# Fitting a nanobody to the amidase AmpD

AmpD is a 1,6-anhydro-N-acetylmuramyl-L-alanine amidase from Pseudomonadota that helps recycle bacterial cell wall fragments.

Target sequence: MPIDQGWLEGARRLVSPNQDVRPEGEISLLVLHSISLPPGQFSGDAIERLFTNRLDAEAHPYFAAISGLRVSAHLLIRRDGGCVQFVPFTARAWHAGRSWWRDGQRWRRALNDFSVGIELEGMR

Starting nanobody: EVQLVESGGGLVQPGGSLRLSCTASGMKYPRYALGWYRQAPGNQRELAATISNRGITTYADSVKGRFTISRDKNTVYLQMNSLKPEDTAVYYCHLLELENIYNPTHYWGQGTQVTVSS

Predicted starting complex, target first:
Amino acid sequence: MPIDQGWLEGARRLVSPNQDVRPEGEISLLVLHSISLPPGQFSGDAIERLFTNRLDAEAHPYFAAISGLRVSAHLLIRRDGGCVQFVPFTARAWHAGRSWWRDGQRWRRALNDFSVGIELEGMR
Amino acid sequence: EVQLVESGGGLVQPGGSLRLSCTASGMKYPRYALGWYRQAPGNQRELAATISNRGITTYADSVKGRFTISRDKNTVYLQMNSLKPEDTAVYYCHLLELENIYNPTHYWGQGTQVTVSS
């Protein structure tokens, strides 16, 4: 699939407000996450609602617990292969929090700054 | 190490009231939810009520309007009014600790018996 200004052309675009500028513009790491919301459930739009700050906190105790978190990923790949993009790859998504990575001979923190976050709908 | 200290169970007649409390300590992360689950003999453990660190509450349908969950810092309370025999169960304090949205950790108290008998 071609990429146009950071957007994957084959994906449904659902823009997340949970993004900002990459401080150095570097994109050098791909991070894969496994996600299901509520945990163990693989239907509905809870992930899309979470990443766009529209999660219904009253619908499930887990949603109440994570309500108010400002998080996102660049891309969600659903179990049926459907693809939703929330953040252009050129922007920073908020998927890794405080995190560490070894890049050859050094440790790097703040993975959000230089990575692309992809959520795979599936088991933990 | 996370620890949950429960109190407040007991025996009460139908229509009566009890107040449970649970104090949590040892959390590594500031975001956690507190709550109560209950388990009657022969049944699976089920949610009664939860409260998030932002004060968002969730109740099982079977207790709505009769139970009220509240929180003061790391202590959670469950006010149980209009108690019925079907509320008889072991009540477990529950803590859901969130490092991030991918790795929730569940902690359980030892349980306190609530018995509602006619």

The site spans the target's helices and loops from Leu50 to Val71, plus nearby strand residues including His33, Ile35 and Glu119. The nanobody faces it with three loops, CDR1 to CDR3. Numbering runs sequentially along each chain, without an antibody scheme.

Every structure and binding effect here is a computational prediction, not a measurement. Each round makes swaps in the binder and is compared with the running best, initially the starting design.

## CDR2 and the CDR3 tip

Problem: Is tyrosine in place of Arg54, with threonine in place of Ile101, favourable?

Solution: No, the prediction is unfavourable. Arg54 only grazes target Ser67 and Gly68, while Ile101 rests on target Ile66 and hydrogen-bonds through its backbone to Tyr62. Threonine offers less hydrophobic surface, but the variant has no reliable pose to test that explanation.

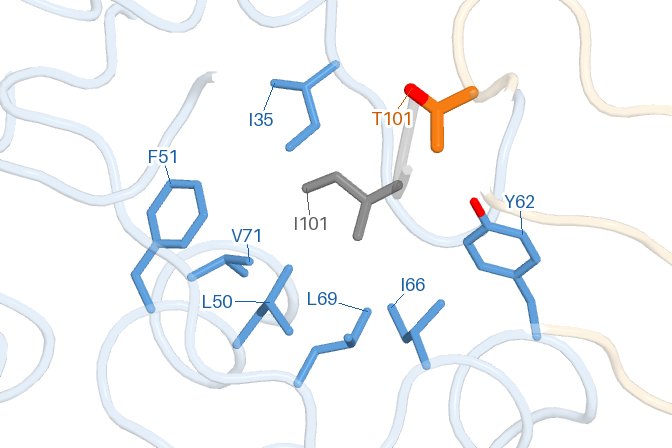
Threonine in place of Ile101, overlaid on the earlier pose near target Tyr62 and Ile66, with the old side chain gray, the new orange and target residues blue. Here and below, any dashes link polar atoms that lie close in one sampled model; the text goes by what most predictions agree on, which may be fewer bonds.

Problem: With glutamate in place of Ser52 and tyrosine in place of Ile101, is the complex more or less stable?

Solution: Less stable, in the model. Little Ser52 sits against target Ala64. Both replacements are bulkier and might crowd the interface, though their placement is uncertain.

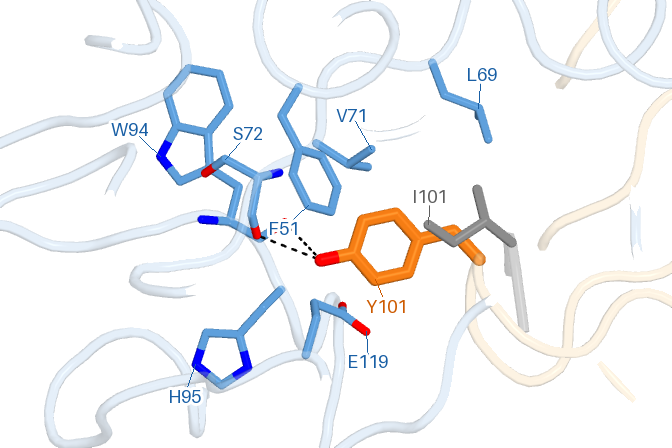
Tyrosine in place of Ile101, with target Phe51, Leu69 and Val71.

Problem: Will tyrosine in place of Ile101 and serine in place of Asn103 hurt the interaction?

Solution: Yes, the predicted harm is large. Asn103 has no lasting target contact, so suspicion falls on the tyrosine, but no dependable pose emerges to confirm it.

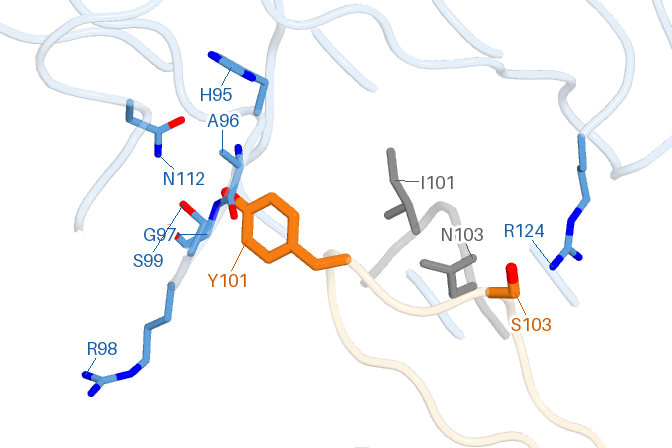
Tyrosine in place of Ile101 and serine in place of Asn103, overlaid on the earlier pose near target His95 and Arg124.

Problem: What should we expect from lysine in place of Arg54 and leucine in place of Ile56?

Solution: Expect weaker binding. Ile56 lies against target Ala57 and Ala64. The swaps preserve charge and hydrophobicity, hinting that shape matters, although the model cannot settle on a pose.

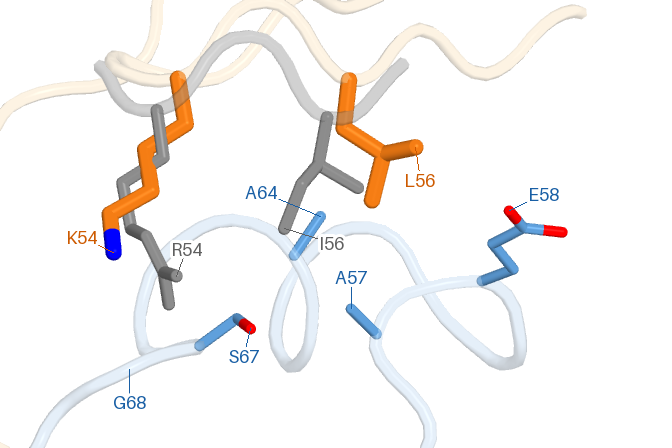
Lysine in place of Arg54 and leucine in place of Ile56, with target Ala57, Ala64 and Ser67.

Problem: How do tyrosine in place of Ser52 and valine in place of Ile101 affect binding strength?

Solution: Predicted strength decreases. A ring may be too large beside target Ala64, and valine shortens the side chain touching target Ile66. Without a trustworthy pose, both remain guesses.

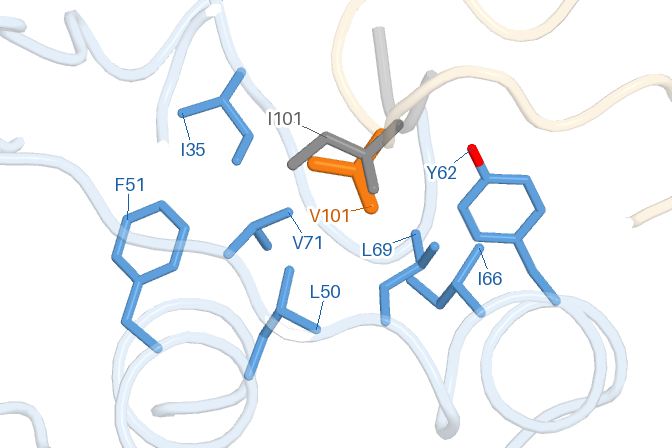
Valine in place of Ile101, with target Leu50, Tyr62 and Ile66.

## Around target Pro61 and Tyr62

Problem: Is glutamine in place of Thr50, with leucine in place of Arg54, favourable?

Solution: The prediction is neutral, so the starting design stays. Thr50 merely brushes target Pro61, whereas glutamine hydrogen-bonds to its backbone, and binder Leu47 joins in against it. Position 54 remains marginal. Binder Arg31 loses its hydrogen bond to target Ser67 and binder Ile56 leaves Ala64, perhaps cancelling the gains.

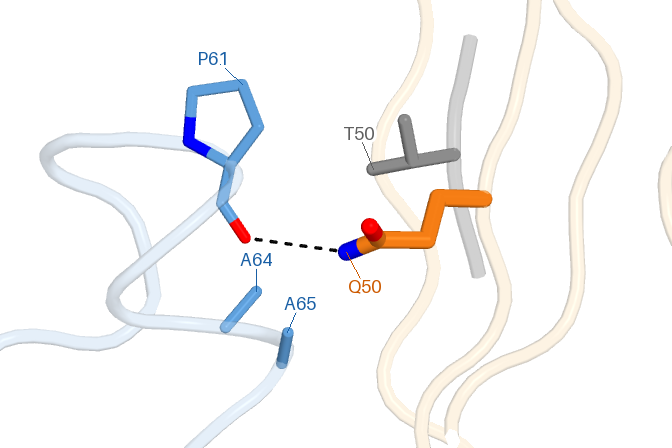
Glutamine in place of Thr50, with target Pro61, Ala64 and Ala65.

Problem: Does valine in place of Thr58 make the complex more or less stable?

Solution: More stable, by prediction, and this becomes the running best. Threonine touches target Pro61; valine also meets Glu58 and His60. Binder Leu47 and Thr50 settle against Pro61 too. Trading a hydroxyl for a methyl keeps the shape and plausibly suits the nonpolar proline ring.

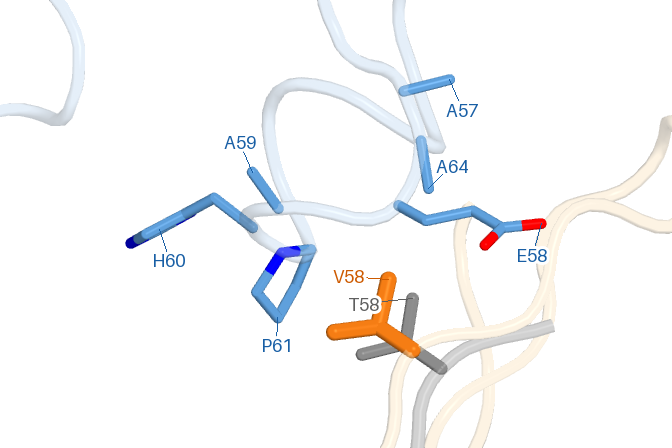
Valine in place of Thr58, with target Glu58, His60 and Pro61.

Problem: Will lysine in place of Leu96 and valine in place of Ile101 hurt?

Solution: Yes, badly, the model predicts. Leu96 lies on target Tyr62 and Ile101 on Ile66. Burying a charge while trimming a hydrophobic contact could be costly, but the variant cannot be placed with confidence.

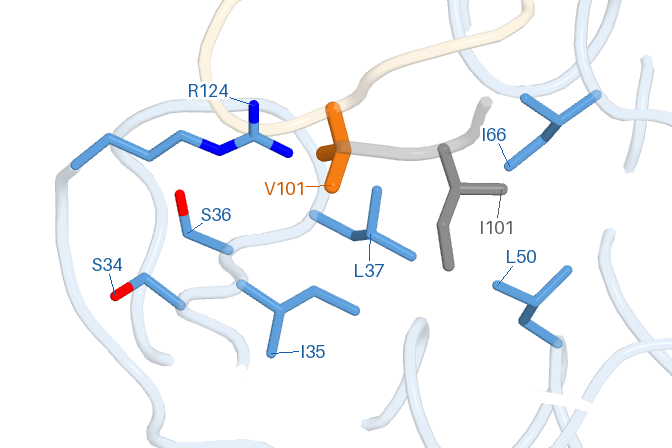
Valine in place of Ile101, overlaid on the earlier pose near target Ile35, Leu50 and Ile66.

Problem: What should we expect from glutamine in place of Val58 and valine in place of His106?

Solution: Expect much weaker binding. Glutamine hydrogen-bonds to the backbone of target Ala57 and Glu58 and still touches Pro61, but loses valine's His60 contact. Position 106 has no consistent contact either way. New hydrogen bonds may not repay the cost of shedding water.

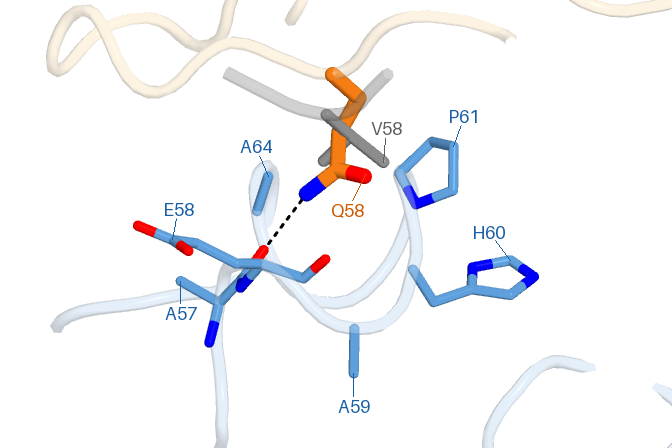
Glutamine in place of Val58, with target Ala57, Glu58, His60 and Pro61.

## CDR3 and its neighbouring loops

Problem: How do valine in place of Leu98 and histidine in place of Tyr102 affect binding strength?

Solution: Predicted strength increases, and both carry forward. Leu98 touches target Ala65, whereas valine meets Tyr62 and Ile66. Histidine gives up tyrosine's contact with target Ile35 but still lies against His33 and Glu119, hydrogen-bonding to the latter. Binder Ile101 shifts from target Ile66 to Leu50 and Phe51. The smaller pair may let the loop seat better.

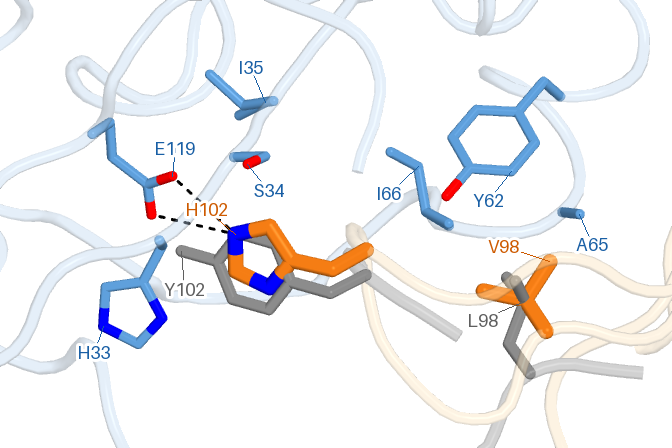
Valine in place of Leu98 and histidine in place of Tyr102, with target His33, Tyr62, Ile66 and Glu119.

Problem: Is glutamate in place of Arg31, with leucine in place of Ile56, favourable?

Solution: No, the prediction is strongly unfavourable. Glutamate keeps the target Leu69 contact but reverses the charge. Ile56 fits against target Ala57, Glu58 and Ala64, while leucine only skims that area, and binder Val98 loses Tyr62. Looser packing may contribute.

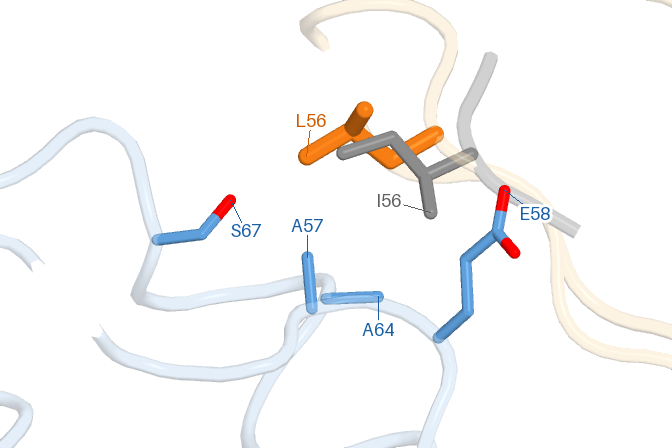
Leucine in place of Ile56, with target Ala57, Glu58 and Ala64.

Problem: With lysine in place of Arg54 and threonine in place of Ile101, is the complex more or less stable?

Solution: Far less stable, as modelled. Position 54 stays peripheral. Ile101 now nestles among target Leu50, Phe51 and Val71; of those, threonine reaches only Leu50, though the backbone bond to Tyr62 survives. It is probably too small and polar for this pocket.

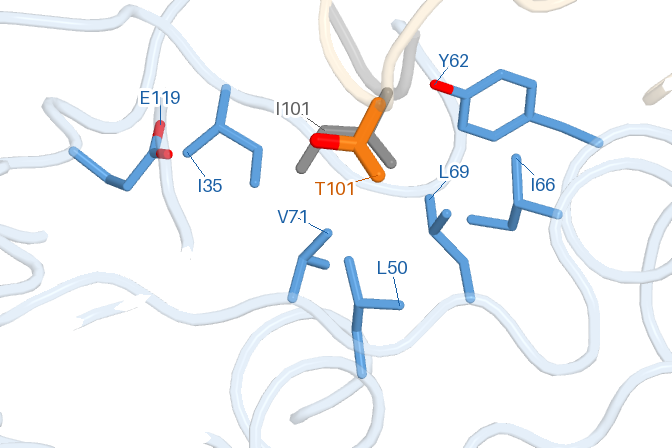
Threonine in place of Ile101, with target Leu50, Tyr62 and Val71.

Problem: Will tryptophan in place of Tyr32 and serine in place of Pro104 hurt?

Solution: No, they are predicted to help, and both join the running best. Either ring at position 32 hardly reaches target Ala65, and serine loosens proline's contact with target Tyr62. The contacts do not explain this gain.

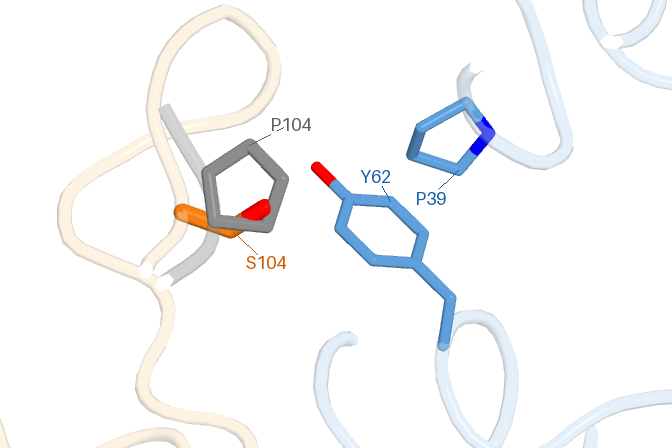
Serine in place of Pro104, with target Pro39 and Tyr62.

Problem: What should we expect from proline in place of Leu96 and leucine in place of Ile101?

Solution: Expect weaker binding. Proline abandons target Tyr62 and only grazes Ala65. Leu101 keeps the pocket contacts and adds target Ile35, but loses the backbone bond to Tyr62. Although binder Ser104 moves onto Tyr62, proline's rigidity may distort the loop.

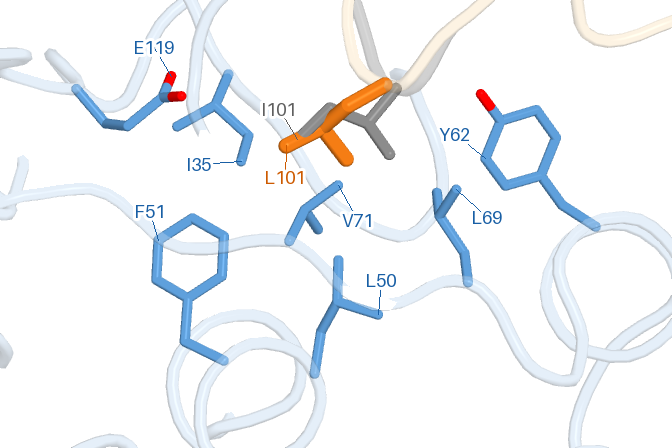
Leucine in place of Ile101, with target Ile35, Leu50, Phe51 and Val71.

Problem: How does alanine in place of both Val58 and Val98 affect binding strength?

Solution: Predicted strength drops sharply. Ala58 loses target His60 and Pro61 and scarcely reaches Glu58; Ala98 keeps Tyr62 but loses Ile66. Other binder residues pick up contacts, but the methyl groups probably leave too much space unfilled.

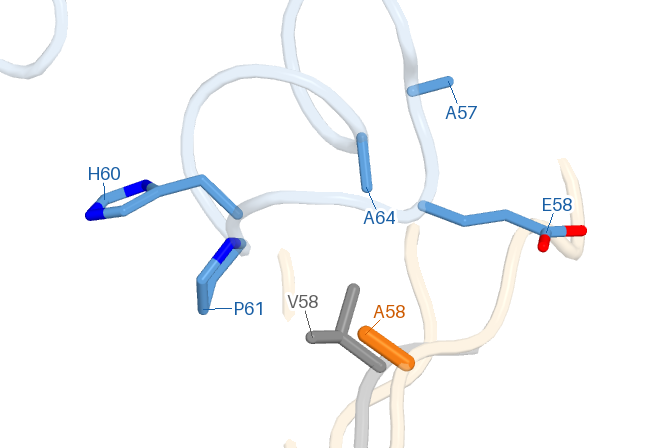
Alanine in place of Val58, with target Glu58, His60 and Pro61.

Problem: Is tyrosine in place of Arg31 favourable?

Solution: Yes, the prediction is favourable, and the swap stays. Arginine by now only brushes target Ala65, Ile66 and Leu69. Tyrosine lies against Ile66 and Leu69, while binder Ala33 and Leu96 gain contact with Ala65. A broad ring plausibly covers this hydrophobic patch better than a flexible, charged chain.

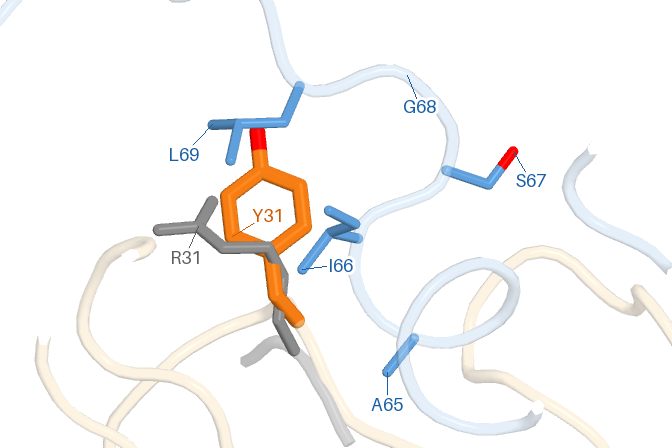
Tyrosine in place of Arg31, with target Ala65, Ile66 and Leu69.

## The whole interface

The overall best carries Tyr31, Trp32, Val58, Val98, His102 and Ser104. Its modelled interface is confident, and it is predicted to bind far better than the start.

Final sequence: EVQLVESGGGLVQPGGSLRLSCTASGMKYPYWALGWYRQAPGNQRELAATISNRGITVYADSVKGRFTISRDKNTVYLQMNSLKPEDTAVYYCHLLEVENIHNSTHYWGQGTQVTVSS

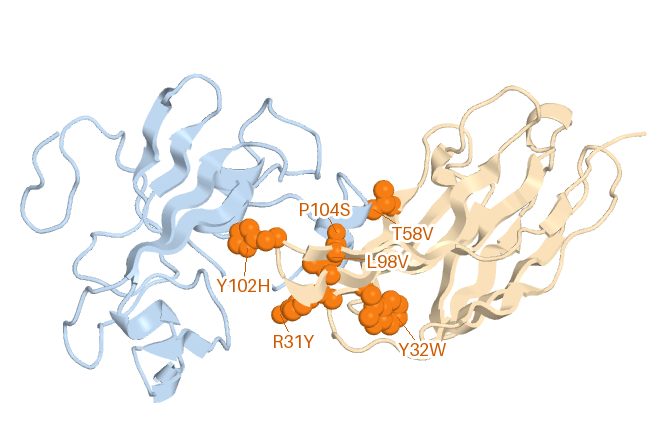
The final complex, target pale blue and binder pale orange, with changed side chains as orange spheres.

The predictions favor close hydrophobic packing. The clearest evidence comes from the swaps made alone: binder Val58 against target His60 and Pro61, and binder Tyr31 over Ile66 and Leu69.

In CDR3, they favor Leu96 and Val98 on target Tyr62, Ile101 among Leu50, Phe51 and Val71, and a hydrogen-bonding ring at 102 beside Glu119. In CDR2, Ile56 covers target Ala57 and Ala64, while Ser52 and Arg54 hydrogen-bond to the backbone of Ala64 and Ser67.

The swaps to avoid are known only from pairs, so blame is uncertain. The predictions lean against replacing binder Ile56 or Ile101, enlarging Ser52, and putting glutamate at 31, lysine or proline at 96, glutamine at 58, or alanine at 58 and 98.